The target was a bacterial 4a-hydroxytetrahydrobiopterin dehydratase.

Target sequence: MVMTKEEIEKELSQIKNWYYDGKHIVRDIETKNFKETMIIVNLIAGISEAHFHHPDVEFGYKRIKIKLMTHSENGITEKDIKLAKDLENFMGKILQR

Starting antibody Fv, with its heavy (HC) and light (LC) chains each numbered sequentially: VH: QVQLVQSGAEVKKPGSSVKVSCKASGGSLFYHRVSWVRQAPGQGLEWMGWIIQFFGLTNYAQKFQGRVIITADESSNTAYMELNSLKSEDTAVYYCAKAPFPFFFFGSEDDEDNLIIWGQGTMVTVSS VL: DIVLTQTPLSLPVSLGDQASISCRSSQSLLDGRGNNLLHWYLQKPGQSPKLLIYKASNRASGVPDRFSGSGSGTDFTLKISRVEAEDLGVYFCSQDNILYPQTFGAGTKLELK

Folding the sequences together gives this model.
Amino acid sequence: MVMTKEEIEKELSQIKNWYYDGKHIVRDIETKNFKETMIIVNLIAGISEAHFHHPDVEFGYKRIKIKLMTHSENGITEKDIKLAKDLENFMGKILQR
Amino acid sequence: QVQLVQSGAEVKKPGSSVKVSCKASGGSLFYHRVSWVRQAPGQGLEWMGWIIQFFGLTNYAQKFQGRVIITADESSNTAYMELNSLKSEDTAVYYCAKAPFPFFFFGSEDDEDNLIIWGQGTMVTVSS
Amino acid sequence: DIVLTQTPLSLPVSLGDQASISCRSSQSLLDGRGNNLLHWYLQKPGQSPKLLIYKASNRASGVPDRFSGSGSGTDFTLKISRVEAEDLGVYFCSQDNILYPQTFGAGTKLELK
Repeated sequence: MVMTKEEIEKELSQIKNWYYDGKHIVRDIETKNFKETMIIVNLIAGISEAHFHHPDVEFGYKRIKIKLMTHSENGITEKDIKLAKDLENFMGKILQR
Repeated sequence: QVQLVQSGAEVKKPGSSVKVSCKASGGSLFYHRVSWVRQAPGQGLEWMGWIIQFFGLTNYAQKFQGRVIITADESSNTAYMELNSLKSEDTAVYYCAKAPFPFFFFGSEDDEDNLIIWGQGTMVTVSS
Repeated sequence: DIVLTQTPLSLPVSLGDQASISCRSSQSLLDGRGNNLLHWYLQKPGQSPKLLIYKASNRASGVPDRFSGSGSGTDFTLKISRVEAEDLGVYFCSQDNILYPQTFGAGTKLELK
């Protein structure tokens, strides 16, 4: 079920560092170095595959951007929220150091 | 073929700690999930936690949070489980097991690599 | 946590009998690819658990074809077509998904009548 903006914002209030840009829910990450960037990218891939739900991921030297939506529904669904919560939980364990 | 060999049996006093080792041969543990599971005498199996060394990531069962420390050493291809503040109810056989994690860049996910492999178990007896 | 309920807890048999063990999950074990992330183990006295069936229906290497697994979603069955002496022991089902704490059924003791 595609979520309204109000529903999306309510869910995102339960997880820090994610925002809705009108199309995707988005997470911007700054890393210490390229090795950490690639470690986090591999984690994103593994968790996304475990959900069988896949974000668009952009990354460079020390930055990662995760963009989630449900393309088949042309909107944000519970699949996006569940994946974002798990990603934040696992990434938080690594990024907190 | 990967094999997991665990350290020998231990007898411990209440309040002490134990550290069980799990050494792999025939393949690296670095990219794999290593889980720790225990079994008290005559009881079922109870998951304690896992580590994936590549990520530096551990995940502990709530029951053991604060008492268990799972670590690994790449150079010796060995994982470790340390359980602190031992009680008599911690008397059990402790197992390590290798389980898959879906990697796209460094590990592979195929039938042989995804098989769950268990160590032989380590008996830990906690008694006064 | 995902609860796995095995029945029966004790299964007395004669050699040559067919045996059937049930595992019911508190929630679906289907992943998005259509895999059932449920596994069956046999534990013989004094030994570690040994994998028999992975992903509900796939026999592990070296497992005789008298063992078969079936089911989907929440209800799973392990069958032994002709019980042999080496099959005696405790059978466990387990779910293992990195997203959830791993859990196990209570076990089914297959023993001679």

All structures and binding effects described here were computed rather than measured.

Under HC F103M and HC E109D, predicted binding to the target was better. Both positions lay in CDR-H3. HC F103 had only grazed target N42, the methionine found no stable partner, and HC 109 made no lasting contact with either acidic side chain. HC P102 even lost its contact with target G46, so the contacts did not explain the gain. The double mutant became the baseline.

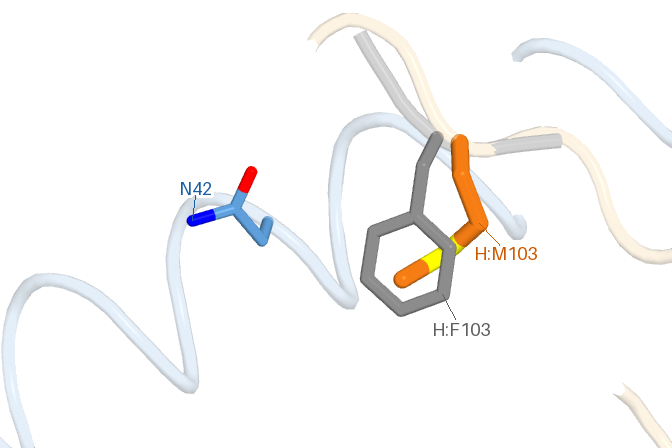
HC F103M near target N42, with the old side chain in gray, the new one in orange and target residues in blue. Here and below, any dashes link polar atoms that lie close in one sampled model; the discussion ignores those that don't recur across predictions.

Against the baseline, HC F54R with LC Y100R was predicted to give a poorer binder. In CDR-H2, HC F54 had rested against target I39 and N42, and the arginine held neither. In CDR-L3, LC Y100 had touched and hydrogen-bonded to target D86, and its replacement formed a salt bridge there. The new charge pair may not have made up for losing two aromatic rings, though the mutations were not tested apart. Both were dropped.

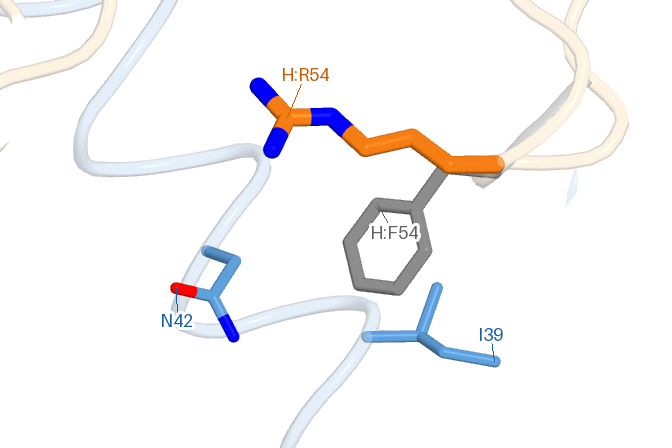
HC F54R beside target I39 and N42.

The HC F101Q mutant was set against the baseline, and its modelled binding was inferior. This CDR-H3 phenylalanine had lain against target G46, where the absence of a side chain lets a flat ring come close to the helix. Glutamine made no steady contact. HC P102 also left target E49, and HC T58 lost its backbone hydrogen bond to target K93, suggesting that the ring helped to seat more than itself. The phenylalanine stayed.

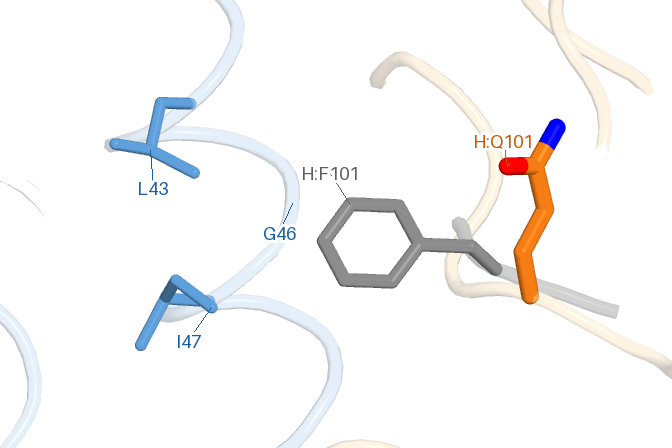
HC F101Q with target L43, G46 and I47.

With HC N59H and HC P102I, predicted binding suffered badly. In CDR-H2, HC N59 had touched target F90 and hydrogen-bonded to K93, and histidine kept only the hydrogen bond. In CDR-H3, isoleucine lost the proline's contact with target E49. Proline also restricts the backbone, so its removal may have loosened the loop, but either mutation could have done the damage. Neither was kept.

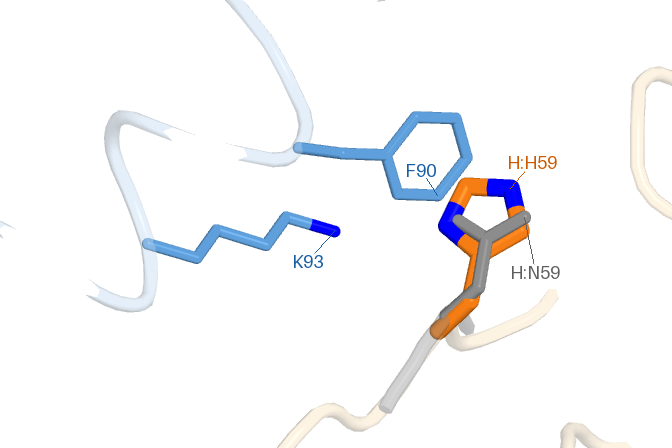
HC N59H beside target F90 and K93.

When HC F105L and LC R33Y were introduced, computed affinity fell. HC F105 in CDR-H3 had leaned on target N42, which the leucine hardly reached. LC R33 in CDR-L1 had formed a salt bridge with target E49, hydrogen-bonded to its backbone and lain against both E49 and F52. Tyrosine still touched both and hydrogen-bonded to E49, but could not supply the positive charge. That was a plausible cost, although it could not be separated from the HC change. The baseline stood.

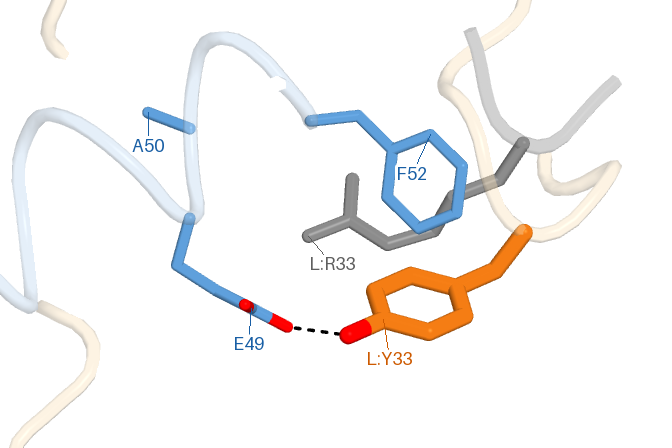
LC R33Y with target E49, A50 and F52.

A mutant carrying HC L57F and HC F104Y fell far short of the baseline in predicted binding. HC L57 in CDR-H2 had fitted against target F90 and K93, and HC F104 in CDR-H3 against A45 and E49. The mutant could not be placed reliably on the target, so there were no new contacts to interpret. Both side chains had grown, making crowding a possibility, and both were reverted.

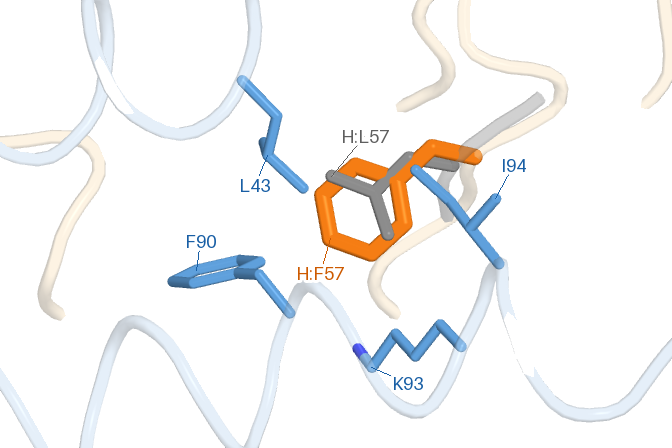
HC L57F with target L43, F90, K93 and I94.

Under HC W50V, HC F54L, HC L57P and LC I98L, predicted binding was far worse. The three HC residues had formed much of the CDR-H2 surface: W50 met target F90, F54 met I39 and N42, and L57 met F90 and K93. LC I98 in CDR-L3 had only brushed target A50. No dependable binding mode emerged. Shrinking three hydrophobic side chains while putting a proline into the loop probably dismantled that surface, but no single mutation could be blamed. All four were discarded.

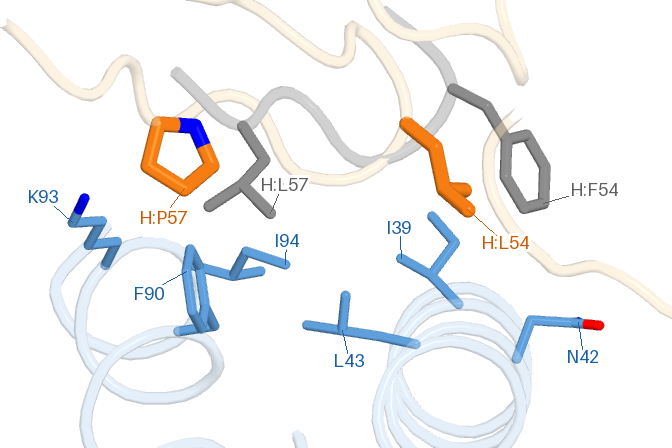
HC F54L and HC L57P, overlaid on the baseline pose, with target I39, N42, L43, F90, K93 and I94.

HC F54I alone was predicted to leave a much poorer binder. Where the phenyl ring had covered target I39 and N42, isoleucine only skimmed I39. LC I98 gained contact with target A50, to little apparent benefit. Hydrophobicity alone seemed insufficient at HC 54, since a short, branched side chain lacks the reach and flat face of a ring. The phenylalanine was retained.

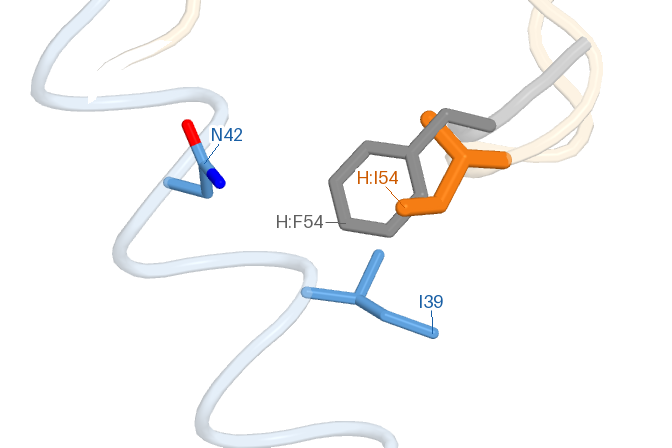
HC F54I beside target I39 and N42.

The mutant combining HC F54Y, HC F105H, HC F106Y and HC L115S was compared with the baseline, and its computed binding was superior. HC Y54 preserved the ring's contacts with target I39 and N42 and added a hydrogen bond to N42, as suits a spot where a hydrophobic side chain adjoins an amide.

The other three mutations lay in CDR-H3, whose contacts were redistributed. HC H105 gave up the phenylalanine's hold on target N42, HC Y106 reached E49 from a previously unengaged position, and HC 115 remained out of contact. HC F104 left target A45 and E49, while HC M103 settled against A45 and G46 and HC P102 regained G46. The hydrogen bond and the reseated loop were both reasonable explanations, and all four mutations entered the baseline together.

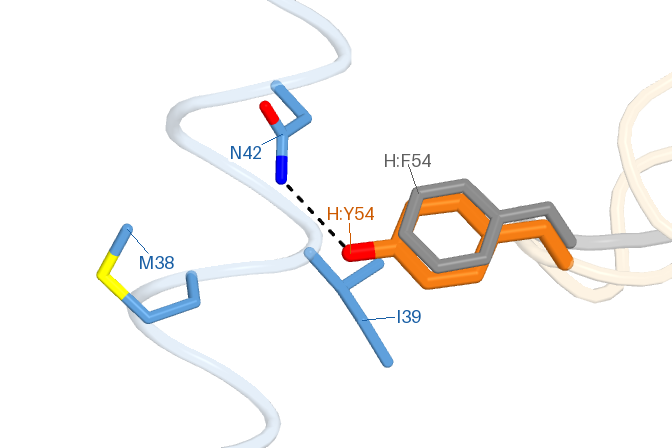
HC F54Y with target M38, I39 and N42.

With HC F101L and LC R33T, predicted binding deteriorated sharply. Leucine lost the ring's contact with target G46, and threonine lost both the salt bridge to E49 and the contact with F52. The antibody adopted a different pose, with LC T33 against target G92 and K93 and a backbone-to-backbone hydrogen bond to G92. Those contacts probably reflected a binder displaced by the loss of two anchors. The pair was rejected.

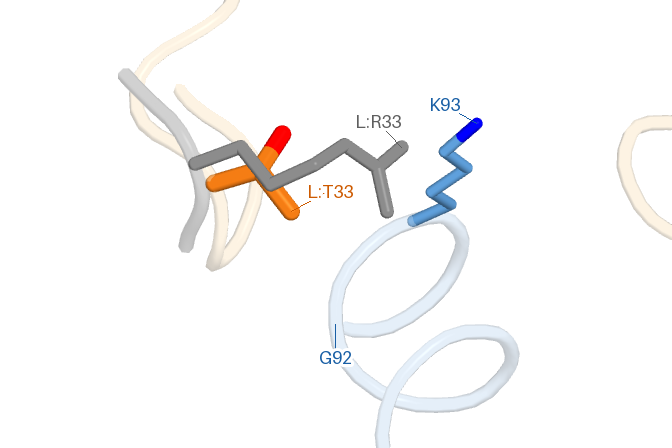
LC R33T with target G92 and K93, the baseline binder overlaid on the mutant's pose.

When HC A99S was introduced, computed affinity held about steady. The position lay at the base of CDR-H3, and neither alanine nor serine made lasting contact with the target. The extra hydroxyl appeared to be tolerated without contributing anything, and the baseline kept its alanine.

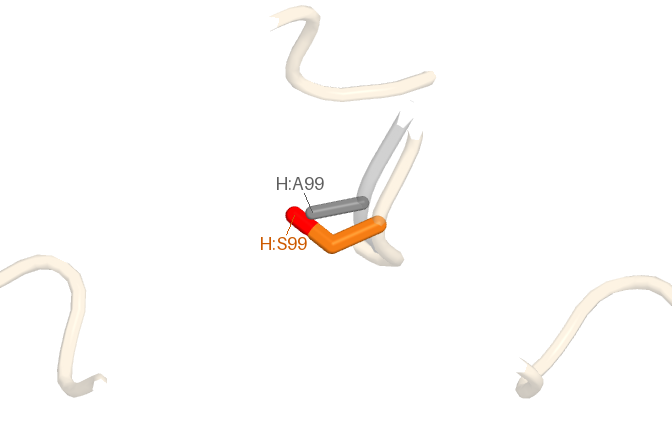
HC A99S, with no target residue close enough to be drawn.

A mutant carrying HC F30Y roughly matched the baseline in predicted binding. Neither ring at this CDR-H1 position engaged the target. Elsewhere, HC M103 traded target E49 for N42, and HC F104 lost its own contact with N42, a reshuffle with no evident net effect. The mutation was not carried forward.

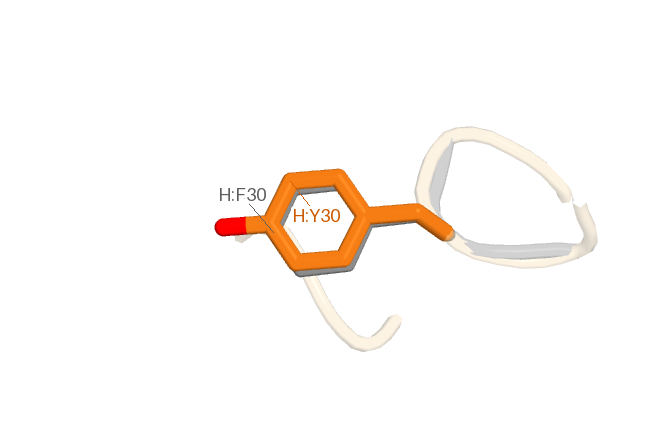
HC F30Y, which had no target residue within drawing range.

Under HC F104L, predicted binding was better. The phenylalanine had by then been resting on target N42, whereas leucine made no steady contact. The new contacts appeared in CDR-L3, where LC L99 exchanged target H51 for F90 and LC Y100 gained a hydrogen bond to D86. The benefit therefore looked indirect, perhaps because a smaller side chain in CDR-H3 let the Fv settle more favorably. This mutant became the baseline.

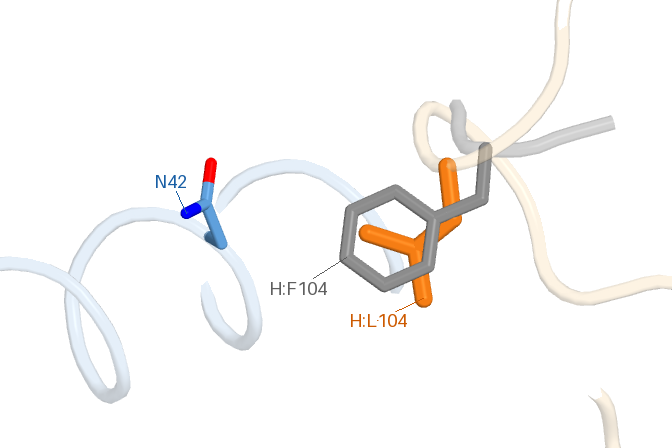
HC F104L near target N42.

Against that baseline, HC Y54W was predicted to give a far poorer binder. Tryptophan still touched target N42 but lost the hydrogen bond to it and the contact with I39. HC F55 picked up target I39, yet HC P102 and HC M103 both came off G46, and LC L99 slipped from F90 back to H51. The larger indole seemed to have shifted the whole interface. Taken with the isoleucine result, this suggested a site suited to a single six-membered ring, and the tyrosine stayed.

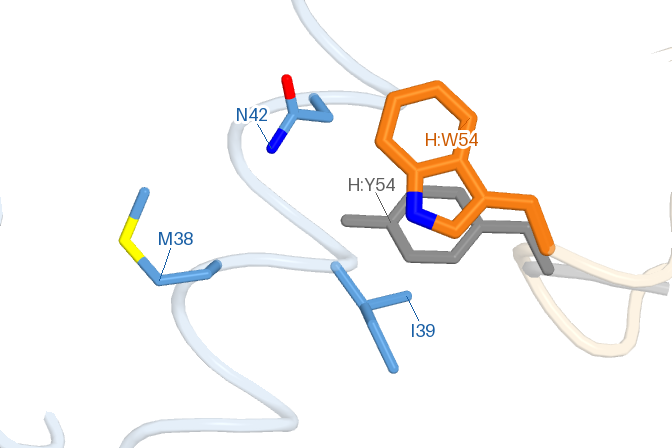
HC Y54W with target M38, I39 and N42.

The mutant with HC T58L, HC F101G, LC G32N and LC L99F was set against the baseline, and its modelled binding was markedly inferior. The LC gained contacts: N32 hydrogen-bonded to the backbone of target H51, where glycine had merely grazed F52, and F99 added H51 and D86 to the leucine's partners I47, A50 and F90.

The HC, however, lost ground. Its L58 no longer made the backbone hydrogen bond to target K93, and G101 gave up L43 and G46. HC P102 then lacked its contacts with target G46 and E49, and HC M103 its contact with A45. Release of CDR-H3 was a likely cause, consistent with the earlier substitutions at HC 101, although this mutant did not isolate it. None of the four was kept.

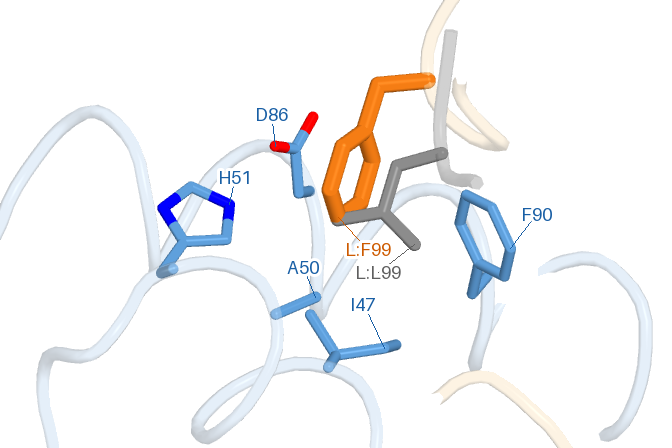
LC L99F with target I47, A50, H51, D86 and F90.

With HC P102R, predicted binding suffered heavily. The proline had sat against target G46, E49 and A50, and arginine made no stable contact, even with the acidic E49. HC F101 lost target G46 and HC M103 lost A45 and E49, while LC L99 picked up H51. Since isoleucine had also failed to engage here, the compact ring and constrained backbone of proline probably mattered both for the fit and for positioning its neighbors. The proline remained.

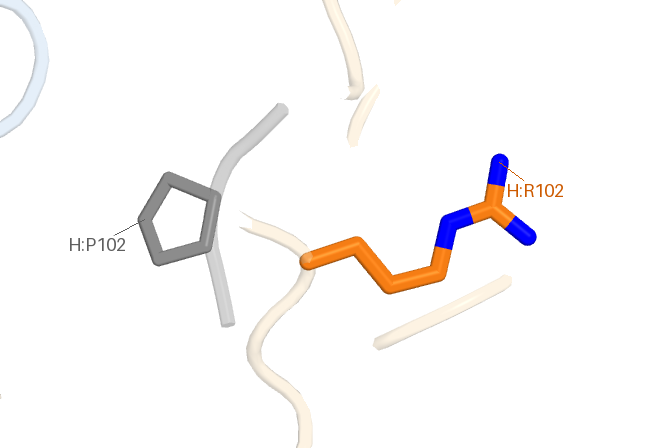
HC P102R, with the baseline binder overlaid on the mutant's pose and no target residue near enough to show.

When LC L99K was introduced, computed affinity fell steeply. The leucine had occupied a hydrophobic patch formed by target I47, A50 and F90, and the lysine mutant yielded no trustworthy arrangement of the complex. Burying a charge among those side chains would be costly, which was the likeliest explanation. The mutation was discarded.

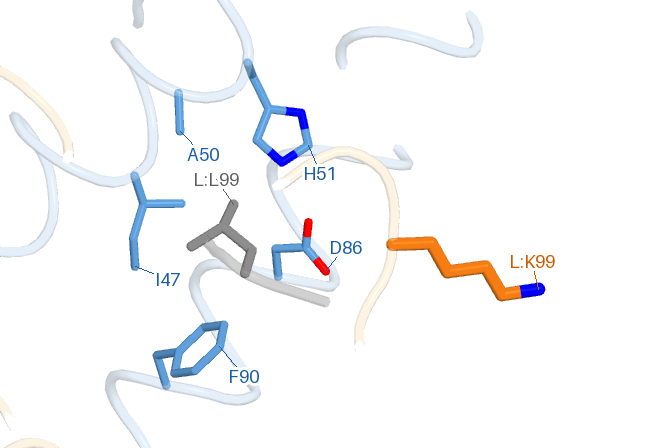
LC L99K, overlaid on the baseline pose, with target I47, A50, H51, D86 and F90.

The best design overall was thus the baseline established by HC F104L. It carried HC F54Y, F103M, F104L, F105H, F106Y, E109D and L115S with an unchanged LC. It was predicted to bind far better than the starting antibody, and its interface was modelled with confidence.

Final sequence: VH: QVQLVQSGAEVKKPGSSVKVSCKASGGSLFYHRVSWVRQAPGQGLEWMGWIIQYFGLTNYAQKFQGRVIITADESSNTAYMELNSLKSEDTAVYYCAKAPFPMLHYGSDDDEDNSIIWGQGTMVTVSS VL: DIVLTQTPLSLPVSLGDQASISCRSSQSLLDGRGNNLLHWYLQKPGQSPKLLIYKASNRASGVPDRFSGSGSGTDFTLKISRVEAEDLGVYFCSQDNILYPQTFGAGTKLELK

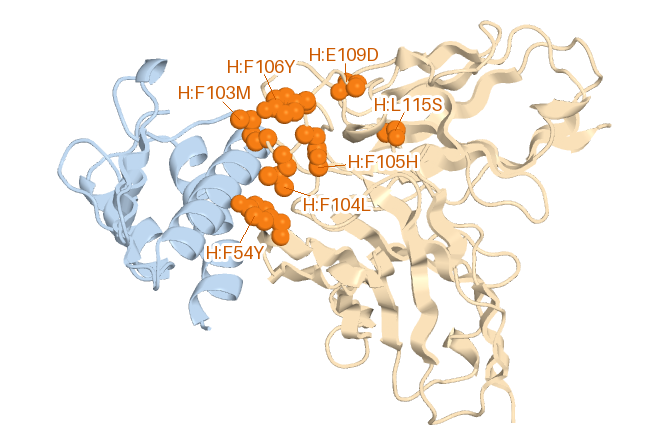
The final complex, with the target in pale blue, the binder in pale orange and the side chains that differ from the start as orange spheres.

The predictions favored a close, largely hydrophobic fit to the target's helices, supported by a few polar contacts. Target I39 and N42 were best served by a six-membered ring at HC 54, where the final tyrosine also hydrogen-bonded to N42, with HC F55 alongside on N42 and L43. The surface around target G46 favored the flat ring of HC F101 and the compact, rigid HC P102, while HC M103 covered A45, G46 and E49. Target F90 was surrounded by HC W50, HC L57, HC N59 and LC L99, the last providing a nonpolar side chain for I47 and A50 as well. The polar contacts, never tested singly, were the salt bridge from LC R33 to target E49 and hydrogen bonds from LC Y100 to D86 and from HC N59 and the HC T58 backbone to K93.

The predictions argued against isoleucine or tryptophan at HC 54, removal of the ring at HC 101 or the proline at HC 102, and a buried charge at LC 99. Extra contacts were no guarantee of improvement when these central ones were lost. The more promising room for change lay in CDR-H3 just beyond HC P102, where the predictions preferred leucine to phenylalanine at HC 104 even though the leucine held no contact of its own.